The target was a transcription elongation factor of the GreA/GreB family.

Target sequence: MTKAHLLALILARLEANLALARHAAQTAHEAATHEENIAENKYDTLGLEAAYLAAGQARRVEEIRRALSLYQNLQLRPFDAGRGIQLTALVRLVDGQDEEQTLFLGPDAAGLKVQDGDRPVMVITPHSPLGQRLLGRGEGDEIELTLAGVRQRYEVLQVS

Starting minibinder sequence: MSKEKKRKKKAFKKLSNEFSDKAEEIHYELVAVSPKLMKAKIDELAKEYIEKYKKAGISEPLINAMVSFVKGSLQ

Here is the predicted structure of the unmutated complex.
Amino acid sequence: MTKAHLLALILARLEANLALARHAAQTAHEAATHEENIAENKYDTLGLEAAYLAAGQARRVEEIRRALSLYQNLQLRPFDAGRGIQLTALVRLVDGQDEEQTLFLGPDAAGLKVQDGDRPVMVITPHSPLGQRLLGRGEGDEIELTLAGVRQRYEVLQVS
Amino acid sequence: MSKEKKRKKKAFKKLSNEFSDKAEEIHYELVAVSPKLMKAKIDELAKEYIEKYKKAGISEPLINAMVSFVKGSLQ
Repeated sequence: MTKAHLLALILARLEANLALARHAAQTAHEAATHEENIAENKYDTLGLEAAYLAAGQARRVEEIRRALSLYQNLQLRPFDAGRGIQLTALVRLVDGQDEEQTLFLGPDAAGLKVQDGDRPVMVITPHSPLGQRLLGRGEGDEIELTLAGVRQRYEVLQVS
Repeated sequence: MSKEKKRKKKAFKKLSNEFSDKAEEIHYELVAVSPKLMKAKIDELAKEYIEKYKKAGISEPLINAMVSFVKGSLQ
């Protein structure tokens, strides 16, 4: 998988998520306005429920829109071993249980997963704990994190 | 809308924003490192906010809807 193909998959997933979130936001908005026209005191939480769900959906739409804008303007960089891992790096890691994962270091949308054939890729950001540890590292480097008192160890297998 | 209903609406909005922000932080930090720990921490956060919603007089159906929304938005 090339990084350009990966970026295309990320963009497609964000556009699909945006469309779903916009539809959900519209549905919640229509429910909120309908509930206000029907509800009386015995349904005193119905308008609140619909209105807040509509606001939450609008917040989600804005989050996805911001992520999509960042990815649309993202300039992919080839890996430079002299600088180590930076934004747009595609990183393959292995943990202490020999479980491998492939991560894309992106500007937003942490946790987003895309699939190209057999290889799942998850987005992380440079501001997350793992992202911070990866910045500047290279192939063969070891990374340690402590989460809730438990150490997690990774080795960087490959970067592109 | 009654004064009490307005007060509940304001409290619900404030608590829901806090819950969402904290859940997003947990997700941001843990999703690539330990999905299992992430889920446990989000479940504990949800329990905390369920109690806060109940103290504010928020109905059980609305609480459940909000918890489901926050968890679903992190998928």

All structures here were predicted, and every verdict on binding was computed from them rather than measured.

The first design carried the binder mutation E29D, which left predicted affinity about the same. E29, in the binder's first helix, rested against target P129, and the aspartate did likewise. Shortening the side chain by one carbon preserved both the charge and the contact, suggesting that the extra reach of glutamate mattered little. The starting sequence remained the best design so far.

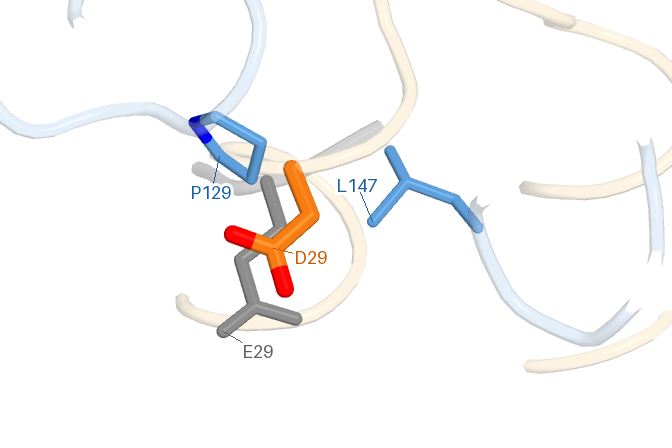
Binder mutation E29D beside target P129 and L147, with the old side chain in gray, the new one in orange and target residues in blue. Only one of the repeated predictions is pictured each time, with dashes for its possible hydrogen bonds; the text counts only contacts that most of the models share.

With L37A, the modelled interaction was essentially unchanged. L37, in the binder's second helix, only grazed target L147 and A148, and alanine made a similarly faint contact with target V150. Elsewhere, binder N17 lost its hydrogen bond to target Y52. The leucine seemed to contribute little directly, but trimming it brought no gain, and it was retained.

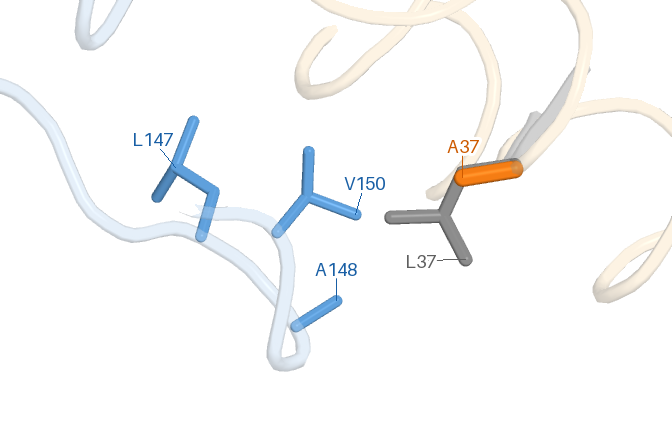
Binder mutation L37A with target L147, A148 and V150.

The calculation was indifferent to M66I. In the binder's third helix, M66 lay against target Y52, and isoleucine kept that contact, although binder V33 lost touch with target L145. A flexible hydrophobic side chain and a branched one of similar size apparently served equally well against the aromatic ring. The mutation was not kept.

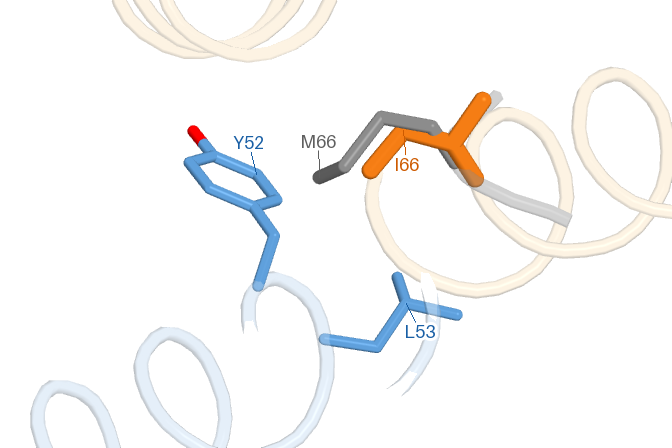
Binder mutation M66I beside target Y52 and L53.

A32V made the modelled interaction far weaker. Binder A32, near the end of the first helix, formed a hydrogen bond to target Q101 through its backbone. With valine there, the binder could not be placed on the target with confidence, so no new contacts could be read. A backbone hydrogen bond requires a close approach, which a branched side chain may have obstructed, and valine also suits a helix less well than alanine. The alanine stayed.

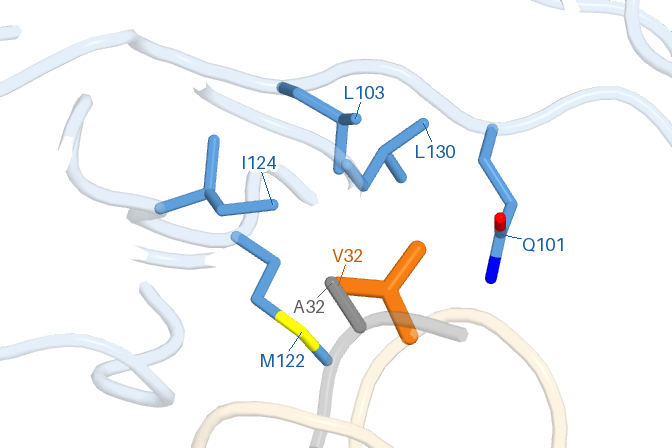
Binder mutation A32V among target Q101, L103, M122, I124 and L130.

A32Y, at the same position, was disfavored by the calculation and discarded. The prediction gave no reliable arrangement of the complex, leaving the fate of the bond to target Q101 unknown. Crowding by the large ring was a plausible cause. However, tyrosine cost less than the smaller valine, so volume alone could not account for both results.

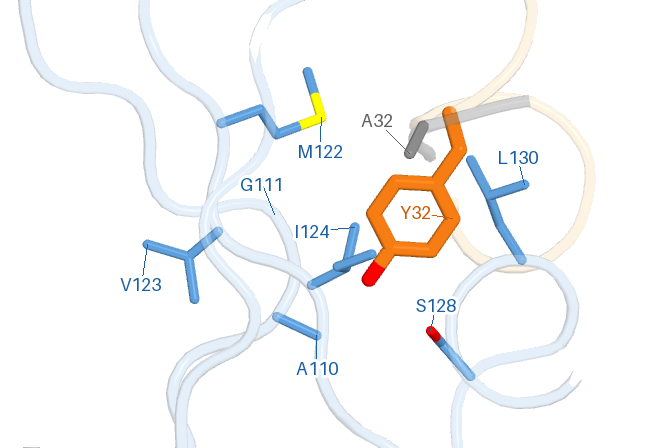
Binder mutation A32Y near target A110, G111, M122, I124, S128 and L130.

Next came V33I, and predicted affinity hardly moved. Binder V33, at the end of the first helix, nestled against a hydrophobic patch formed by target L130, L145 and L147. Isoleucine kept target L145 and L147 but exchanged L130 for Q152. The extra carbon seemed to shift the contact along the patch without improving it, and valine was retained.

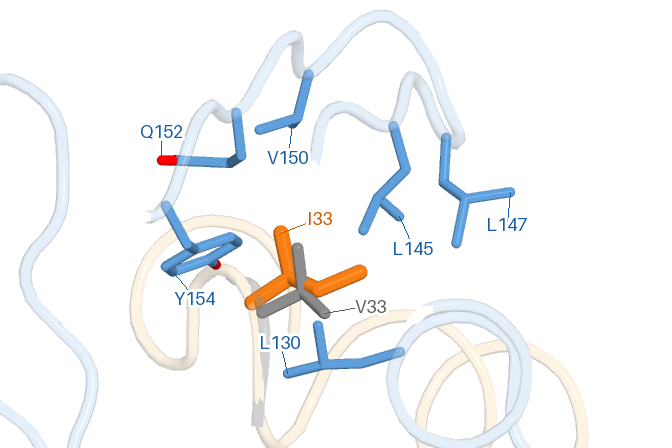
Binder mutation V33I with target L130, L145, L147 and Q152.

The modelled interface deteriorated with H27R. Binder H27, in the first helix, merely brushed the target at A110 and G111, and the arginine design had no dependable placement. Arginine is longer and more consistently charged than histidine, either of which might have been unwelcome, but such light contacts did not explain the loss. The mutation was dropped.

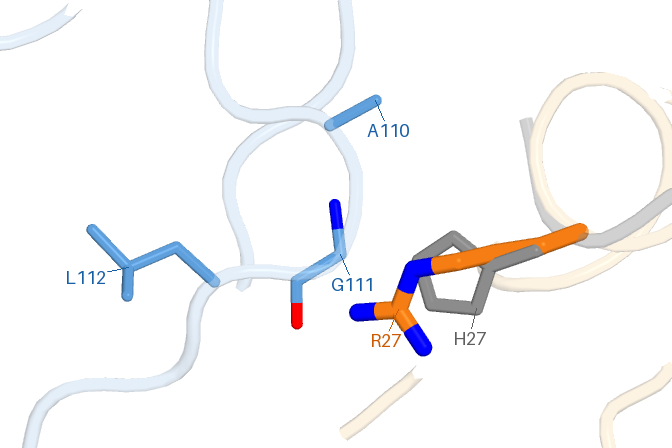
Binder mutation H27R beside target A110, G111 and L112.

The pair L37N+A65L lowered predicted affinity and was set aside. Both binder residues had been at the fringe of the interface, L37 near target L147 and A148, and A65, in the third helix, near target L53. The new complex was too uncertain to interpret. One mutation made a hydrophobic position polar and the other added bulk, but neither was tested alone, so the cost could not be assigned.

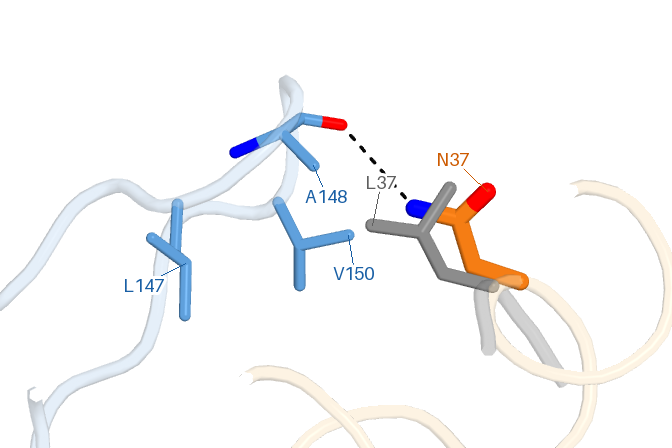
Binder mutation L37N with target L147, A148 and V150.

V33W was strongly disfavored by the calculation. Where binder V33 had fitted against target L130, L145 and L147, tryptophan left the binding arrangement unresolved. Together with the neutral isoleucine result, this suggested that the patch accepted compact aliphatic side chains but lacked room for a rigid double ring. Hydrophobic character alone did not appear sufficient, and valine stayed.

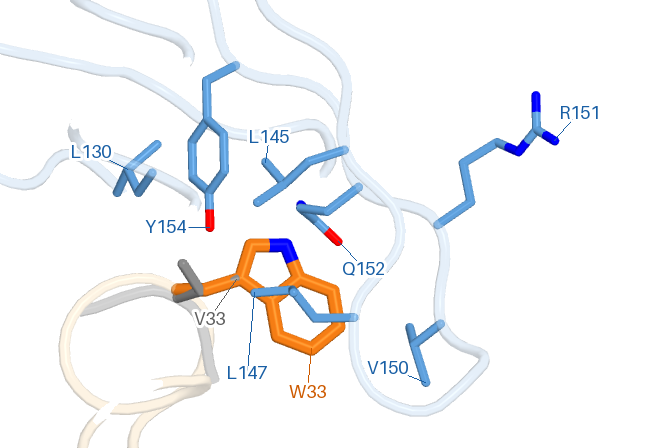
Binder mutation V33W among target L130, L145, L147, Q152 and Y154.

With K5E+L37G, the modelled interaction got weaker. Binder K5, early in the first helix, had leaned on target D44 and hydrogen-bonded to its backbone, while binder L37 had skimmed target L147 and A148. No trustworthy placement emerged for the mutant. Glutamate reversed a charge near an acidic residue, and glycine tends to destabilize helices, but this design could not separate those possibilities. The pair was not adopted.

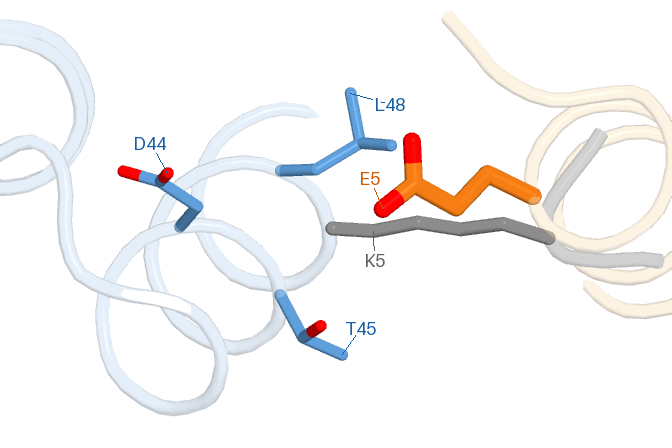
Binder mutation K5E near target D44, T45 and L48.

Predicted affinity was far lower for H27F+A32T, which was also rejected. The binder's position became uncertain, so neither the light contact of its residue 27 with target A110 and G111 nor the backbone bond of its residue 32 to target Q101 could be assessed. Threonine branches close to the backbone as valine does, making the result consistent with A32V, though the phenylalanine could also have contributed.

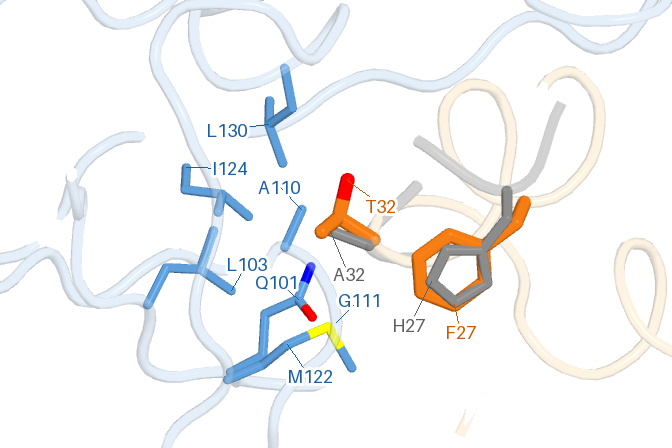
Binder mutations H27F+A32T with target Q101, A110, G111, M122 and I124.

P61A made no appreciable difference to the modelled interface. Neither proline nor alanine at this position in the binder's third helix held a consistent contact with the target. Removing proline's restraint on the backbone apparently had little bearing on the binding surface, and the starting sequence was still the best design so far.

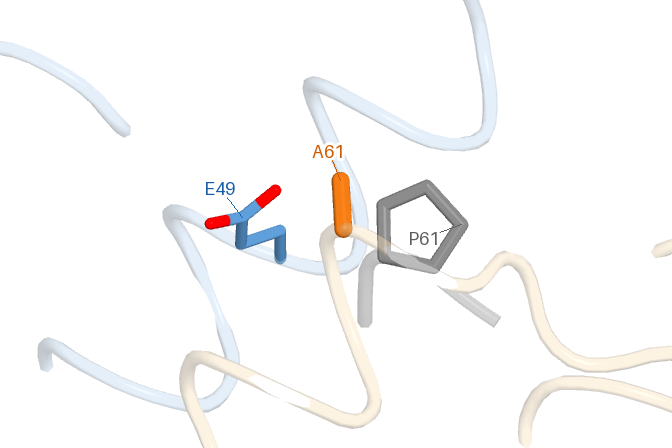
Binder mutation P61A with target E49.

M66F raised predicted affinity. Methionine had touched target Y52, whereas phenylalanine lay over L53 and G56, further along the same target helix. Because glycine has no side chain, it can leave a shallow hollow on a helix, which may have suited a flat ring better than methionine or isoleucine.

Contacts along the binder's first helix also shifted. Binder K5 gained a salt bridge to target D44, and binder K9 settled against target Y52 and made a backbone hydrogen bond to it, while binder K13, S16 and N17 lost their contacts with that tyrosine. The benefit may therefore have come partly from this wider adjustment. The M66F design became the best design so far.

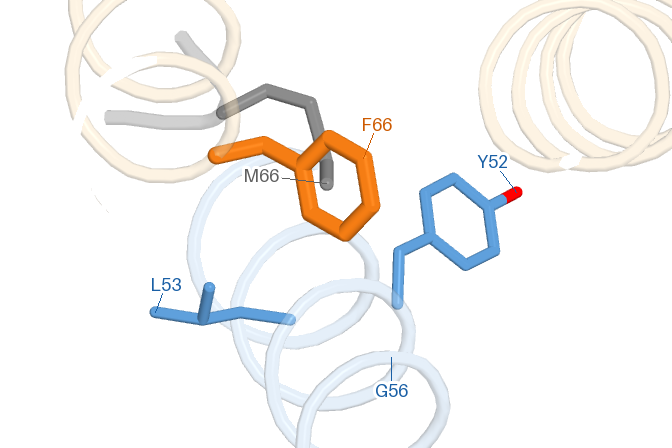
Binder mutation M66F beside target Y52, L53 and G56.

Adding V31F to that design weakened the modelled interaction. Binder V31, in the first helix, sat against target G111 and M122, and phenylalanine extended the contact to target A110, I124 and S128. Binder K13, Y28 and L30 also picked up contacts. However, binder D21 and E24 lost their salt bridges to target R59, and binder K9 lost its backbone bond to target Y52. The ring may have gained local contact by displacing the helix from its more distant polar partners, so valine's compact shape looked better suited. V31 was kept.

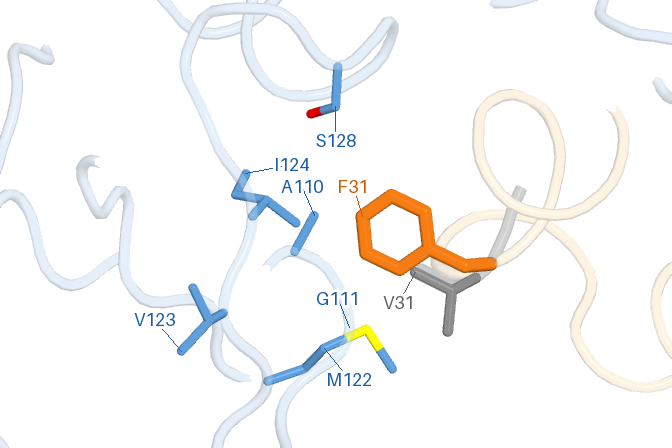
Binder mutation V31F among target A110, G111, M122, I124 and S128.

The calculation favored Y28E. In the best design so far, this tyrosine in the binder's first helix lay along the target loop at H127 and S128 and hydrogen-bonded to the S128 backbone. Glutamate instead touched target A110 and S128 and formed a hydrogen bond to target T125, which had been a partner of the tyrosine in the starting model. A carboxylate is a good acceptor for a threonine hydroxyl, and it may have fitted this polar loop better than the bulky ring. Elsewhere, binder K5 traded its salt bridge with target D44 for a bond to the backbone of target K42, and binder L62 reached target L53. Y28E was carried forward with M66F.

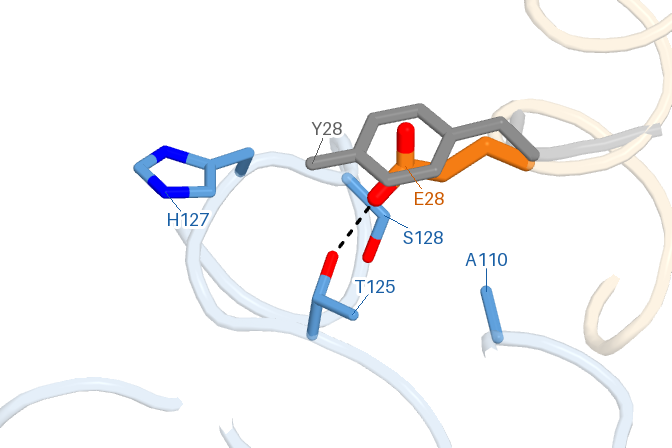
Binder mutation Y28E with target A110, T125, H127 and S128.

With K5E+S20M, the modelled interface improved. Binder K5 had contacted target K42, L48 and Y52, but glutamate found no lasting partner. In the middle of the first helix, binder M20 lay against target R59, as serine had, and its longer nonpolar chain may have covered more of the arginine's hydrocarbon stem. Binder F69 gained contact with target G56, while binder L62 lost target L53 and binder F66 lost both L53 and G56.

Neither mutation was tested alone, so neither could take the credit. K5E had now appeared in both a disfavored pair and a favored one, on different backgrounds, which showed how little a pair reveals about one member. Both mutations joined the best design so far.

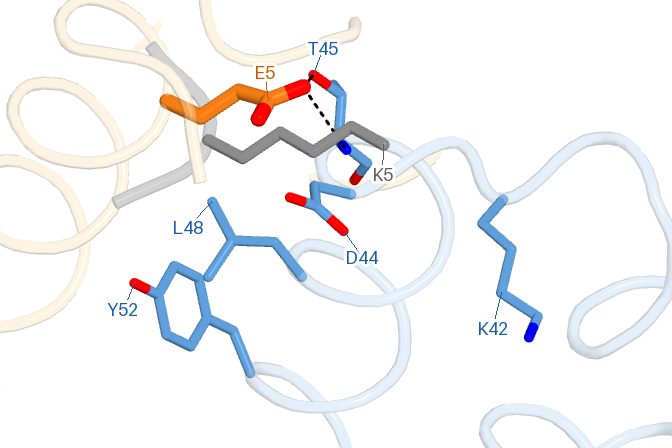
Binder mutation K5E near target K42, D44, L48 and Y52.

V33I was tried on this new background, and predicted affinity again held steady. Binder V33 now touched target L130, L147 and Q152, and isoleucine kept these while adding target L145. The added contact brought no clear benefit, suggesting that valine already covered the patch adequately. The mutation was not retained.

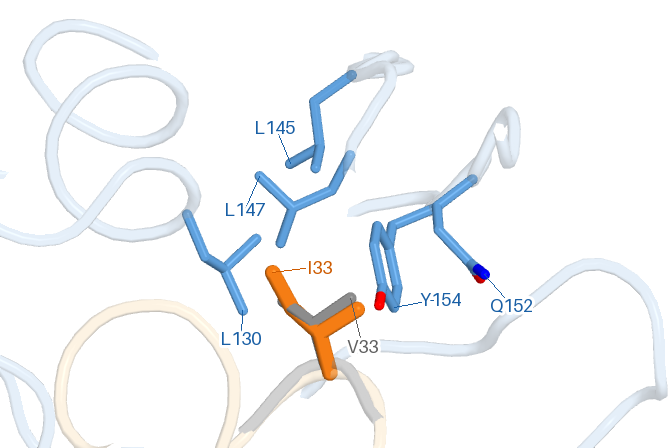
Binder mutation V33I with target L130, L145, L147, Q152 and Y154.

The modelled interface deteriorated sharply with A32E. In place of alanine's backbone bond to target Q101, glutamate pressed against target M122, I124 and L130 and hydrogen-bonded to target S128 and the L130 backbone. Binder E28 lost its hold on target A110 and T125, and binder E29 left target P129. New contacts from binder E5, L62 and F66 did not compensate. Placing a charge among hydrophobic side chains was probably costly, and, like the other replacements for A32, glutamate may have been too large for the site. Alanine was kept.

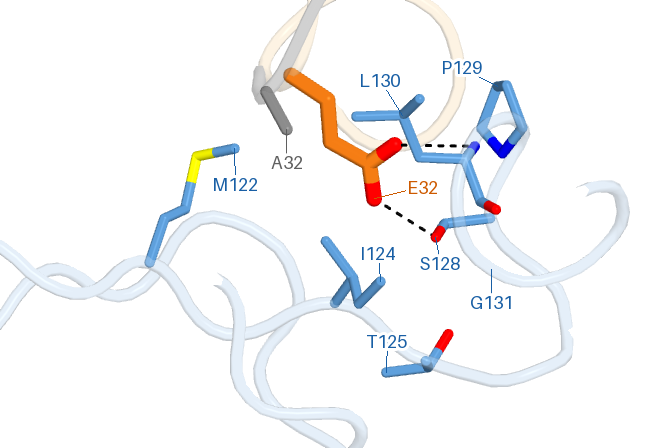
Binder mutation A32E among target M122, I124, T125, S128, P129 and L130.

E28N gave a lower predicted affinity and was not adopted. Binder E28 had rested on target A110 and bonded to target T125, whereas asparagine made only glancing contact with those residues and with target H127 and S128. Asparagine can form hydrogen bonds, but it is shorter and uncharged. Along with the tyrosine comparison, this suggested that the loop rewarded glutamate's particular length, its charge, or both.

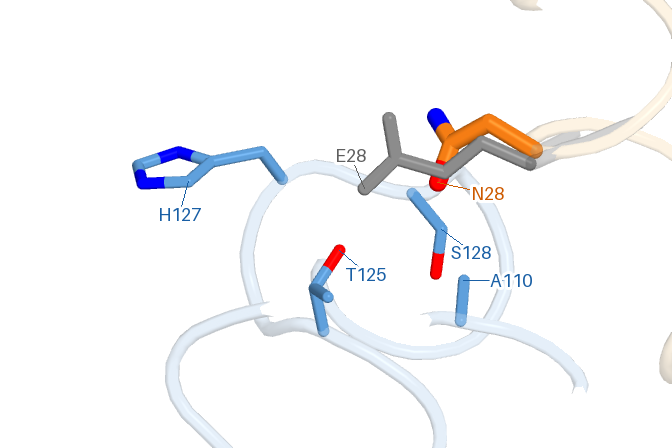
Binder mutation E28N beside target A110, T125, H127 and S128.

The best design overall was K5E+S20M+Y28E+M66F, which had a confidently modelled interface and a far higher predicted affinity than the starting binder.

Final sequence: MSKEEKRKKKAFKKLSNEFMDKAEEIHEELVAVSPKLMKAKIDELAKEYIEKYKKAGISEPLINAFVSFVKGSLQ

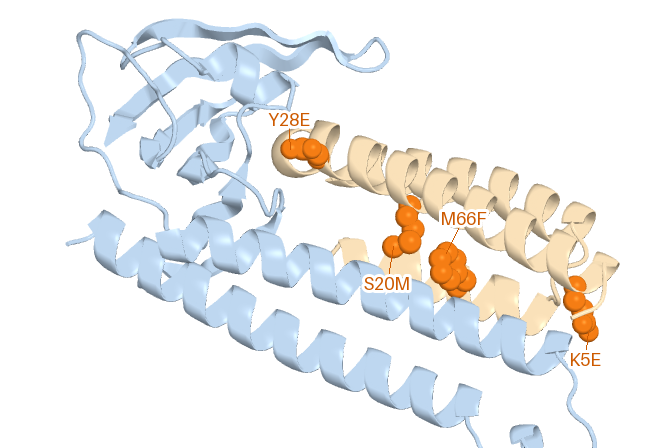
The whole final complex, with the target in pale blue, the binder in pale orange and the side chains changed by K5E+S20M+Y28E+M66F as orange spheres.

Taken together, the predictions favored a close fit between the end of the binder's first helix and the target's loops and strands. Binder position 28 did best with a glutamate able to reach target T125, and position 32 with an alanine whose backbone bonded to target Q101. Compact hydrophobic side chains suited the neighboring binder positions: valine at 31 against target G111 and M122, and valine or isoleucine at 33 against the patch around target L147. Either acidic residue served at binder position 29.

Along the target's helical surface, the favored design surrounded target R59 with salt bridges from binder D21 and E24, a hydrogen bond from N17 and nonpolar contact from M20. Binder K9 and F12 held target Y52, binder S59 and L62 met target E49, and the ring of binder F69 covered target L53, G56, Q57 and R60, though most of these binder positions were never varied. Phenylalanine was preferred at binder position 66, even though its direct contacts did not persist in the final model.

The predictions argued against anything larger than alanine at binder position 32, bulky aromatic rings at 31 or 33, arginine at 27 and asparagine at 28. They also disfavored designs that gained local contact while giving up the polar links to target R59 or T125.